Designing an antibody Fv against a Bacillota spore coat protein

The target is a spore coat protein from Bacillota, possibly a single domain of it: MNNQGLAIHEKAELHEMLVFKTNCLNKSQVAQNMVQDTQLKSLLQQDVQASKQSITTLQGLLNQ

The starting Fv, with each chain numbered sequentially: VH: QVQLVQSGAEVKKPGASVKVSCKVSGYTVGNLYTHWVRQAPGKGLEWMGGFYSDVNVKIYAQKFQGRVTMTEDTSTDTAYMELSSLRSEDTAVYYCATPDPESGSIFVMDPWGRGTLVTVSS VL: QSALTQPPSASGSPGQSVTISCTGTSSDVGGYSYVSWYQQHPGKAPKLMIYEDSKRPSGVPDRFSGSKSGNTASLTVSGLQAEDEADYYCSSYDPHVPELVFGTGTKVTVL

Computed backbone of the complex, before any changes:
Amino acid sequence: MNNQGLAIHEKAELHEMLVFKTNCLNKSQVAQNMVQDTQLKSLLQQDVQASKQSITTLQGLLNQ
Amino acid sequence: QVQLVQSGAEVKKPGASVKVSCKVSGYTVGNLYTHWVRQAPGKGLEWMGGFYSDVNVKIYAQKFQGRVTMTEDTSTDTAYMELSSLRSEDTAVYYCATPDPESGSIFVMDPWGRGTLVTVSS
Amino acid sequence: QSALTQPPSASGSPGQSVTISCTGTSSDVGGYSYVSWYQQHPGKAPKLMIYEDSKRPSGVPDRFSGSKSGNTASLTVSGLQAEDEADYYCSSYDPHVPELVFGTGTKVTVL
């Protein structure tokens, strides 16, 4: 990976991953609202928070 | 039940900008992804892009890159689409839509707003 | 933005079936992405009829069915009724662009 920025094909691959993760985030948030078991709901909340952090990191990389 | 209420019809001159609003009610978790789709008179549906406000993710169709801005005011649950440098070919009905809750996929649109007619007259 | 190819029109008599094709590429319809179908009556917003290739949302009658094979998806409307007269659009996501793509649309006429 180039230290002075991402190559064009690397930016395209990260952009694909960003959209994929955003879709996964939406699915997790919908599932979280439907689940009644409190332990499963808590586990989904942890997954949602980790996904948001991953998305933020990807966006940061794309802006370099 | 999710309801989408769009702003009223607009008439614009070439070179101007338009900002269409879409108020979302009945779906209040701060994870709303809003699509914008347009339809020129007598033509088919054209996806313009979408915005996931919770994480500030913007996905714009390449055709509209540089002319479109999609935002949301979370205090009013209102999504906005702004299209600049308008041309007569931008005359269309502009729809907002949200992801279908049954699928959970951001790529499946249900429900849709009623549409906002934007007329660009030279 | 490339559109998915649909026939411009299809027709049938009440009680008959019509099938609408939606042809894309290995990047969208033929890839890992699902196909959705939308119905649009004149002057109205589109309404979701099929998602995930073949699933019906709540409230959509079972006479609407979807399938997919290779790069082509199909919507079948059986037991045609007058209210089925509308425009129909398929959609699929192309992850490599990335863009959501609609079909060219099919006008269904009930004779």

All structures and binding outcomes here are predictions from computer models, not measurements.

1. The first design combines heavy-chain Val57→Ile and Glu102→Gly with light-chain Asp94→Ser. Val57, in CDR-H2, rests against target Leu18, while the other two make no lasting contact. Put simply, these mutations are predicted to make the binder stick far less tightly, so the starting Fv remains the working design. No reliable binding pose emerges, leaving no contacts to explain the drop. Isoleucine might crowd the site, or glycine might loosen CDR-H3.

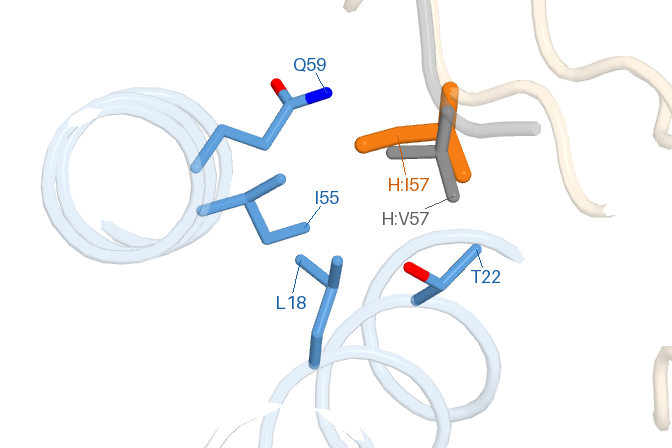
Heavy-chain Val57→Ile near target Leu18, Thr22, Ile55 and Gln59, with the old side chain gray, the new one orange and target residues blue. The close-ups each come from a single predicted structure, whose polar contacts are dashed; only those that persist from model to model count as bonds in the text.

2. Next come heavy-chain Pro99→Gln and Gly104→Arg, both in CDR-H3. Pro99 grazes target Asn26, and Gly104 makes a backbone hydrogen bond to the same residue. So here's the deal with this variant: it is expected to bind far worse, and it is dropped. The model cannot place it with confidence. Proline restrains a loop and glycine allows tight turns and close approach, so either replacement could distort the loop around Asn26.

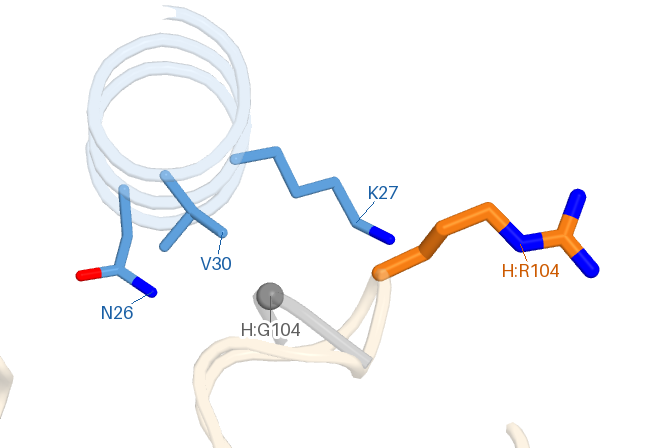
Heavy-chain Gly104→Arg laid onto the earlier design's pose, with target Asn26, Lys27 and Val30.

3. This design pairs heavy-chain Tyr33→Phe in CDR-H1 with Pro101→Phe in CDR-H3. Tyr33 has no consistent target contact, and Pro101 only brushes target Val30. The model suggests that the pair leaves affinity higher than before, and this becomes the working design. Phe101 now sits firmly against Val30, Phe33 lightly touches target Thr22 and Asn26, and heavy-chain Pro99 settles onto Asn26. Covering a hydrophobic valine with an aromatic ring is a plausible source of the gain, though neither mutation is tested alone.

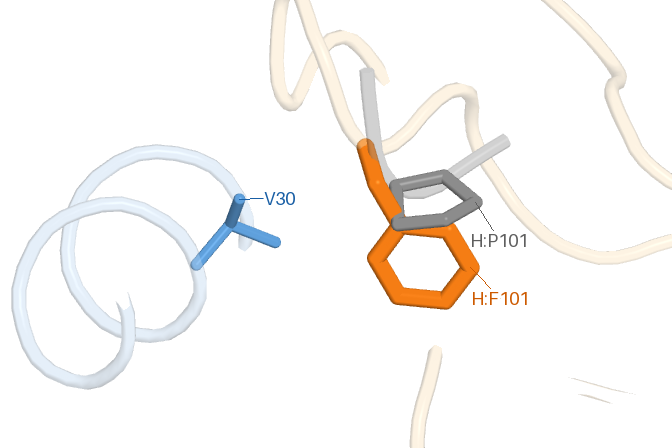
Heavy-chain Pro101→Phe beside target Val30.

4. Light-chain Pro95→Phe changes a CDR-L3 residue that just reaches target Glu16. Set against the working design, the variant is indistinguishable in predicted binding, and the mutation is not kept. The ring does make fuller contact with Glu16, but a charged glutamate probably offers it little hydrophobic reward.

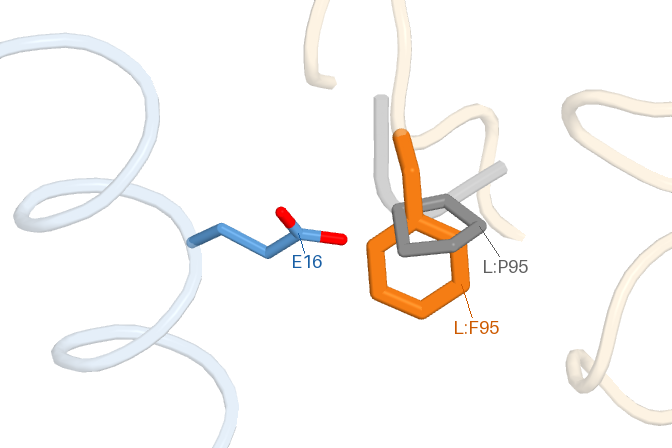
Light-chain Pro95→Phe beside target Glu16.

5. Heavy-chain Asn31→Gln lengthens a CDR-H1 side chain that skims target Gln29. Put simply, this mutation makes the binder stick more tightly in the model, and it joins the working design. Gln31 lies against Gln29 and hydrogen bonds to target Asn33. With only one change, the credit is clear. The likely reason is reach: an extra methylene carries the same amide far enough to meet a polar partner.

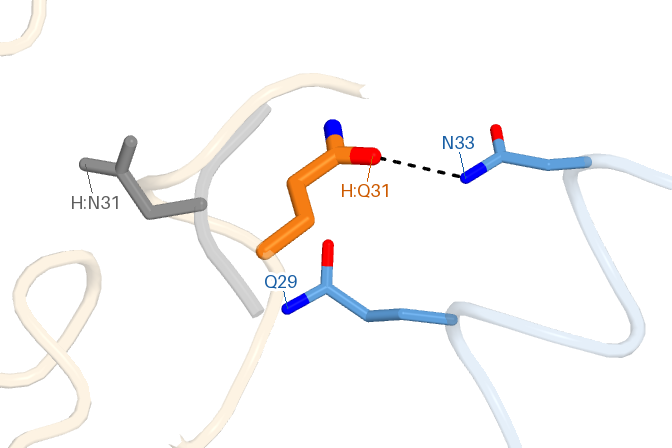
Heavy-chain Asn31→Gln with target Gln29 and Asn33.

6. Here the mutations are heavy-chain Tyr27→Phe and Val55→Leu. In the working design, Tyr27 leans on target Asn33 and hydrogen bonds to it. Val55 nestles among target Leu25, Lys52 and Ile55, with its backbone bonded to Gln59. This variant is predicted to bind far worse and is set aside. It has no dependable pose, so any explanation is tentative. Phenylalanine lacks tyrosine's hydrogen-bonding hydroxyl, and leucine may be too long for the space valine fills.

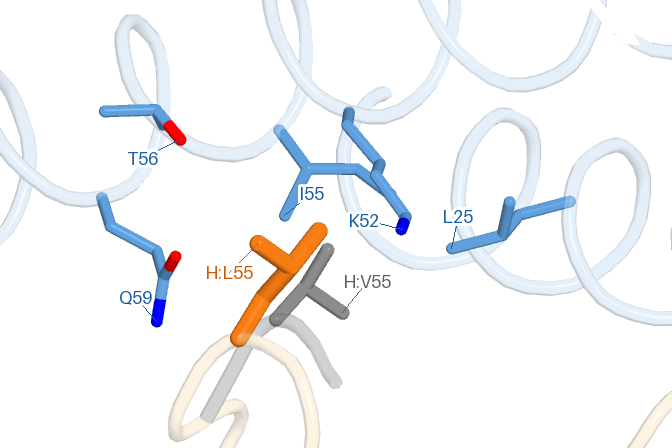
Heavy-chain Val55→Leu among target Leu25, Lys52, Ile55, Thr56 and Gln59.

7. Heavy-chain Phe101→Ser and Ser105→Asp both alter CDR-H3. Phe101 covers target Val30, while Ser105 sits at the fringe of target Asn23 and Lys27. The model suggests that these mutations leave affinity much lower than before, so neither is retained. Ser101 hardly reaches Val30, and Asp105 only grazes Asn23, Asn26 and Lys27, forming no salt bridge with the lysine. Heavy-chain Asn56 gains a backbone hydrogen bond to target Gln59, but Gln31 loses its hold on Gln29 and Asn33, and Tyr27 no longer rests on Asn33. Removing the ring may loosen this whole end of the interface, although the aspartate could share the blame.

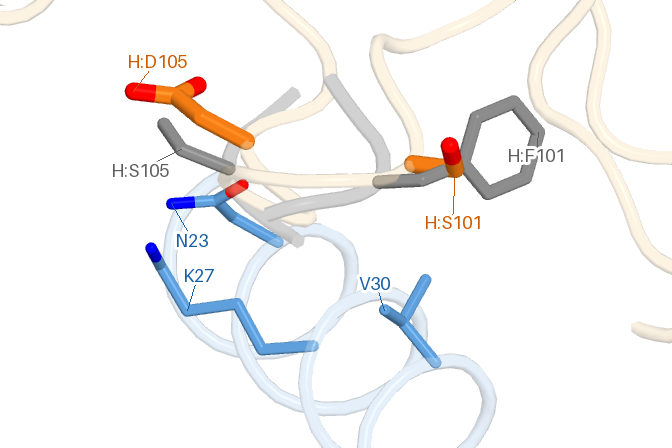
Heavy-chain Ser105→Asp and Phe101→Ser with target Asn23, Lys27 and Val30.

8. This design makes light-chain Gly31→Arg in CDR-L1, plus Pro98→Lys and Glu99→Gln in CDR-L3. Of the old residues, only Pro98 holds a contact, against target His15. Compared with the working design, its computed binding is superior, and all three mutations carry forward. Lys98 touches target Ala12 as well as His15, while Arg31 and Gln99 have no stable partner. Light-chain Tyr93 now leans on and hydrogen bonds to target Glu16, and heavy-chain Tyr52 gains a hydrogen bond to the backbone of Asn26. Each mutation makes the light chain more positive, which may suit the area around Glu16.

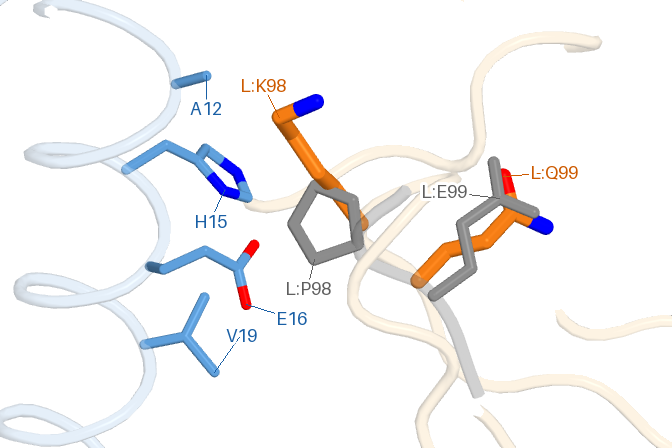
Light-chain Pro98→Lys and Glu99→Gln with target Ala12, His15, Glu16 and Val19.

9. Heavy-chain Ser105→Trp, Ile106→Ser and Phe107→Thr rewrite a stretch of CDR-H3. Ser105 is marginally in touch with target Asn23 and Lys27. Ile106 lies across Thr22, Asn23 and Asn26 with a backbone hydrogen bond to Asn23, and Phe107 covers Val19 and Asn23. Put simply, the trio is predicted to make the binder stick far less tightly, and it is discarded. No credible pose is found. Swapping two large hydrophobic side chains for small polar ones probably strips the center of the interface, and the tryptophan may add crowding.

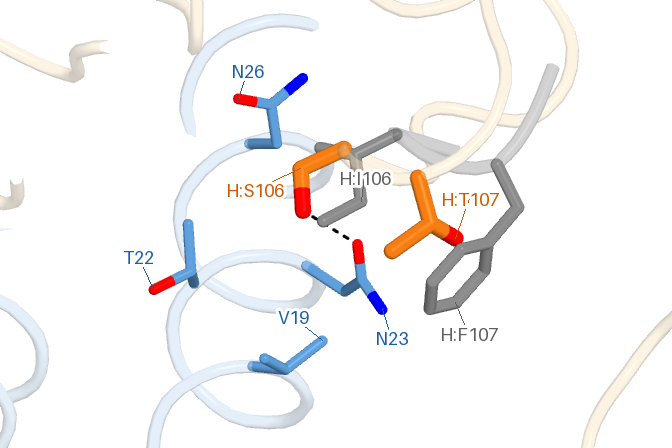
Heavy-chain Ile106→Ser and Phe107→Thr with target Val19, Thr22, Asn23 and Asn26.

10. Heavy-chain Tyr52→Trp changes a well-connected CDR-H2 residue. The tyrosine sits against target Thr22, Leu25 and Asn26 and hydrogen bonds to Gln29 and the backbone of Asn26. Here's the deal: the variant binds far worse in the model, so the tyrosine stays. The complex can no longer be modelled with confidence. The broader indole ring most likely does not fit this close to the target helix.

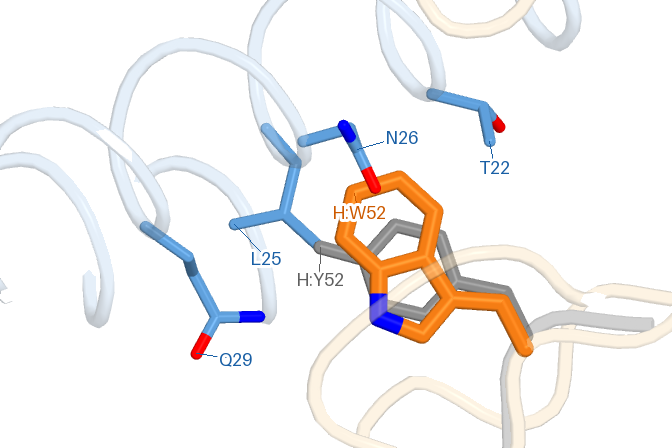
Heavy-chain Tyr52→Trp laid onto the earlier design's pose, with target Thr22, Leu25, Asn26 and Gln29.

11. Light-chain Pro95→Phe returns, now alongside the mutations from designs 5 and 8. The proline still only brushes target Glu16. The model suggests that the mutation leaves affinity about where it was, and it is not adopted. This time Phe95 spans target Glu16, Val19 and Phe20, and light-chain Tyr93 hydrogen bonds to His15. However, Tyr93 lets go of Glu16 and Lys98 leaves Ala12, so gains and losses may cancel.

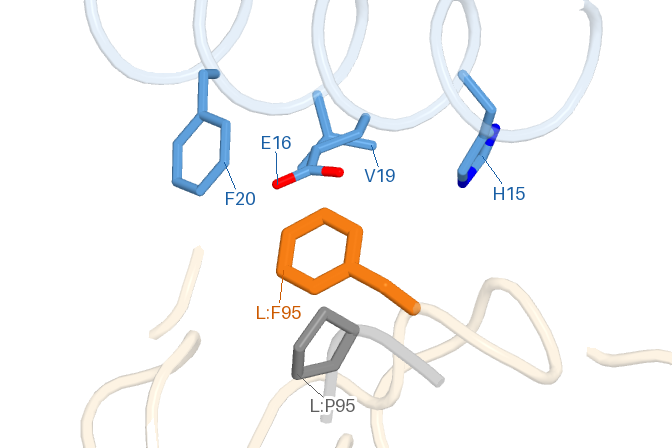
Light-chain Pro95→Phe with target His15, Glu16, Val19 and Phe20.

12. Light-chain Ser33→Asn alters a CDR-L1 position with no regular target contact. Against the working design, predicted binding is essentially unchanged, so the serine remains. The asparagine also stays clear of the target, but other contacts shift. Target Glu16 trades light-chain Tyr93 for a salt bridge with Arg31 and a hydrogen bond with Tyr32. Light-chain Lys98 loses Ala12, and heavy-chain Tyr27 bonds to the backbone of target Gln29. Glu16 appears to accept different partners about equally well.

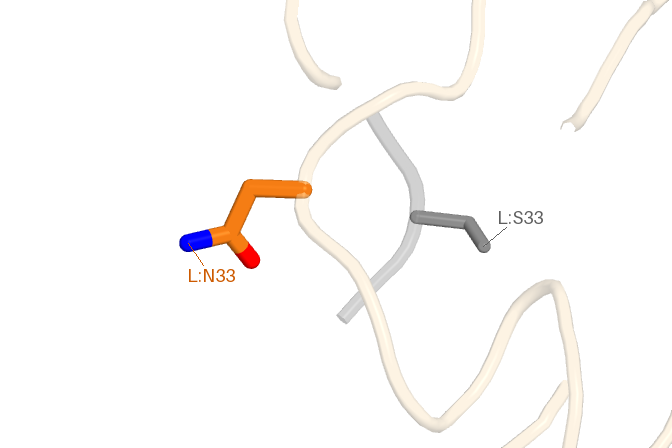
Light-chain Ser33→Asn, with no target residue close enough to be drawn.

13. Heavy-chain Tyr52→Leu is combined with light-chain Ser33→Asn and Pro95→Phe. Tyr52 engages target Thr22, Leu25, Asn26 and Gln29, Ser33 has no steady partner, and Pro95 grazes Glu16. Put simply, the binder is expected to stick about as before, and the working design stands. Leu52 keeps Thr22 and Leu25 but gives up Asn26 and the tyrosine's hydrogen bonds. Heavy-chain Gln31 adds a backbone hydrogen bond to Gln29, Phe95 covers Glu16, Val19 and Phe20, and the light-chain contacts rearrange as in design 12. Taken with design 10, this suggests position 52 tolerates a smaller hydrophobic residue better than a larger one, though the accompanying mutations could mask a cost.

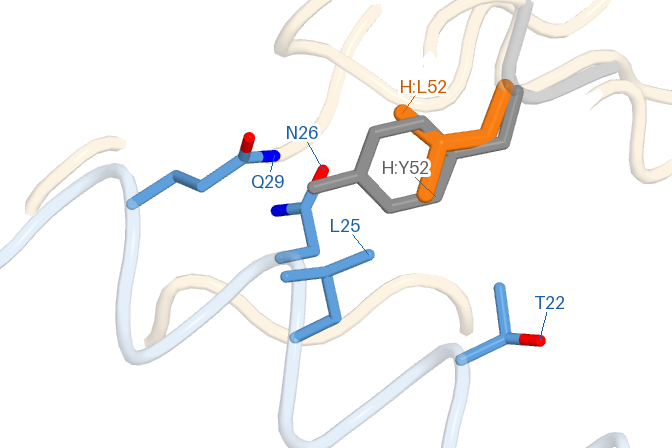
Heavy-chain Tyr52→Leu with target Thr22, Leu25, Asn26 and Gln29.

14. Heavy-chain Val108→Thr in CDR-H3 is tried with light-chain Pro95→Phe and Leu100→Phe in CDR-L3. Pro95 lightly touches target Glu16, and the other two have no persistent target contact. This variant is predicted to bind better, and it becomes the working design. Phe95 again covers Glu16, Val19 and Phe20, and the contact shifts of design 12 recur, including the light-chain Arg31 salt bridge. Those features also appear in neutral designs, so the contacts alone don't explain the gain. Thr108 and Phe100 stay off the target, but one or both may support the loops from behind, perhaps letting Phe95 pay off.

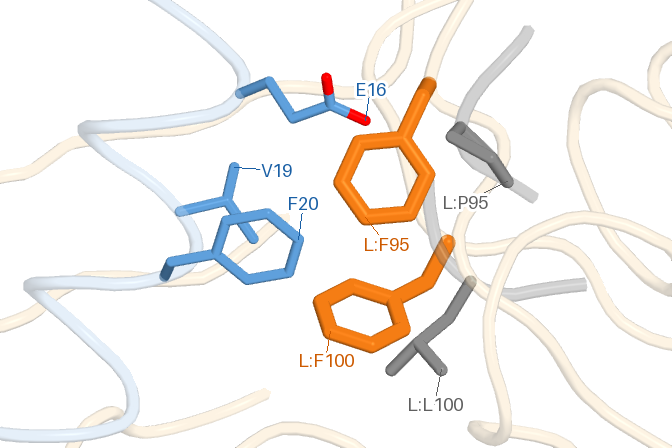
Light-chain Pro95→Phe and Leu100→Phe with target Glu16, Val19 and Phe20.

15. This design combines heavy-chain Ser105→Tyr with light-chain Glu52→Tyr and Phe95→Lys. Ser105 skims target Asn23 and Lys27, Glu52 in CDR-L2 forms a salt bridge with Lys27, and Phe95 covers Glu16, Val19 and Phe20. The model suggests that the mutations leave affinity far lower than before, and none is kept. Tyr105 rests on Asn23, but the new light-chain tyrosine makes no lasting contact. Lys95 retains only Glu16, without a salt bridge, and light-chain Arg31 and Tyr32 lose their bonds to that glutamate. The lost charge pairs and hydrophobic cover probably outweigh the added contact.

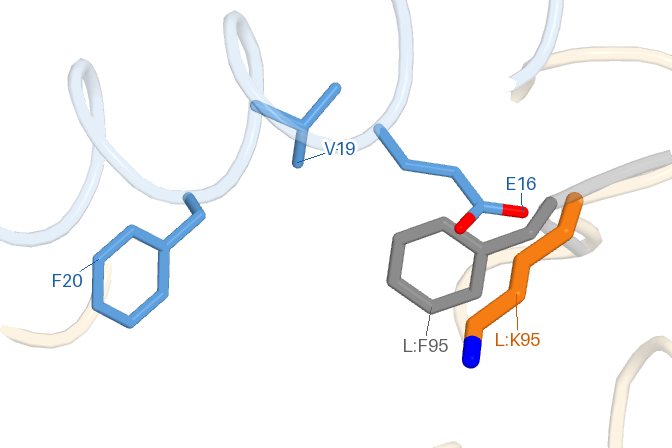
Light-chain Phe95→Lys with target Glu16, Val19 and Phe20.

The best design overall is number 14, which has a confidently modelled interface and is predicted to bind far better than the start. It carries heavy-chain Asn31→Gln, Tyr33→Phe, Pro101→Phe and Val108→Thr, with light-chain Gly31→Arg, Pro95→Phe, Pro98→Lys, Glu99→Gln and Leu100→Phe.

Its sequence is: VH: QVQLVQSGAEVKKPGASVKVSCKVSGYTVGQLFTHWVRQAPGKGLEWMGGFYSDVNVKIYAQKFQGRVTMTEDTSTDTAYMELSSLRSEDTAVYYCATPDFESGSIFTMDPWGRGTLVTVSS VL: QSALTQPPSASGSPGQSVTISCTGTSSDVGRYSYVSWYQQHPGKAPKLMIYEDSKRPSGVPDRFSGSKSGNTASLTVSGLQAEDEADYYCSSYDFHVKQFVFGTGTKVTVL

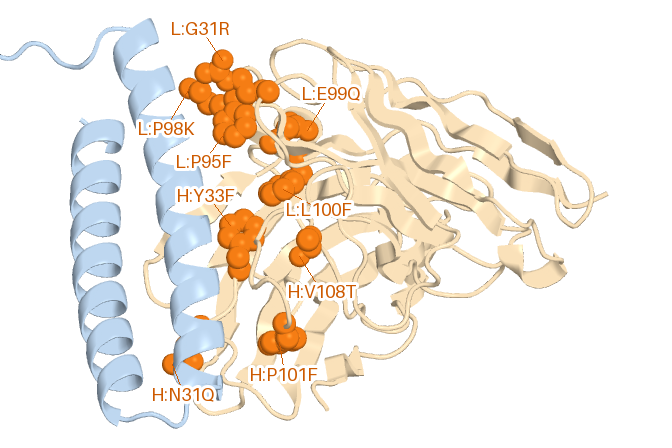
The whole final complex, with the target pale blue, the binder pale orange and side chains that differ from the start as orange spheres.

So what does this target want? The predictions favor hydrophobic cover along its helical face: heavy-chain Ile106 and Phe107 over target Val19, Thr22 and Asn23, Phe101 on Val30, and a compact Val55 among Leu25, Lys52 and Ile55. Heavy-chain position 52 suits tyrosine, with leucine apparently tolerated. Light-chain Phe95 covers target Val19 and Phe20, though it brings no predicted gain alone.

Around that core, they favor polar groups that reach their partners. Heavy-chain Tyr27 and Gln31 meet target Gln29 and Asn33, and the Gly104 backbone meets Asn26. Charges pair up at the edges, with light-chain Arg31 at target Glu16, light-chain Glu52 at Lys27 and heavy-chain Asp54 at target Lys52.

The clearest thing to avoid is tryptophan at heavy-chain 52. On the weaker evidence of combined mutations, the predictions also disfavor enlarging heavy-chain Val55, Val57 or Gly104, replacing Ser105 with bulky or acidic residues, trading the CDR-H3 hydrophobic side chains that touch the target for small polar ones, and breaking the salt bridges.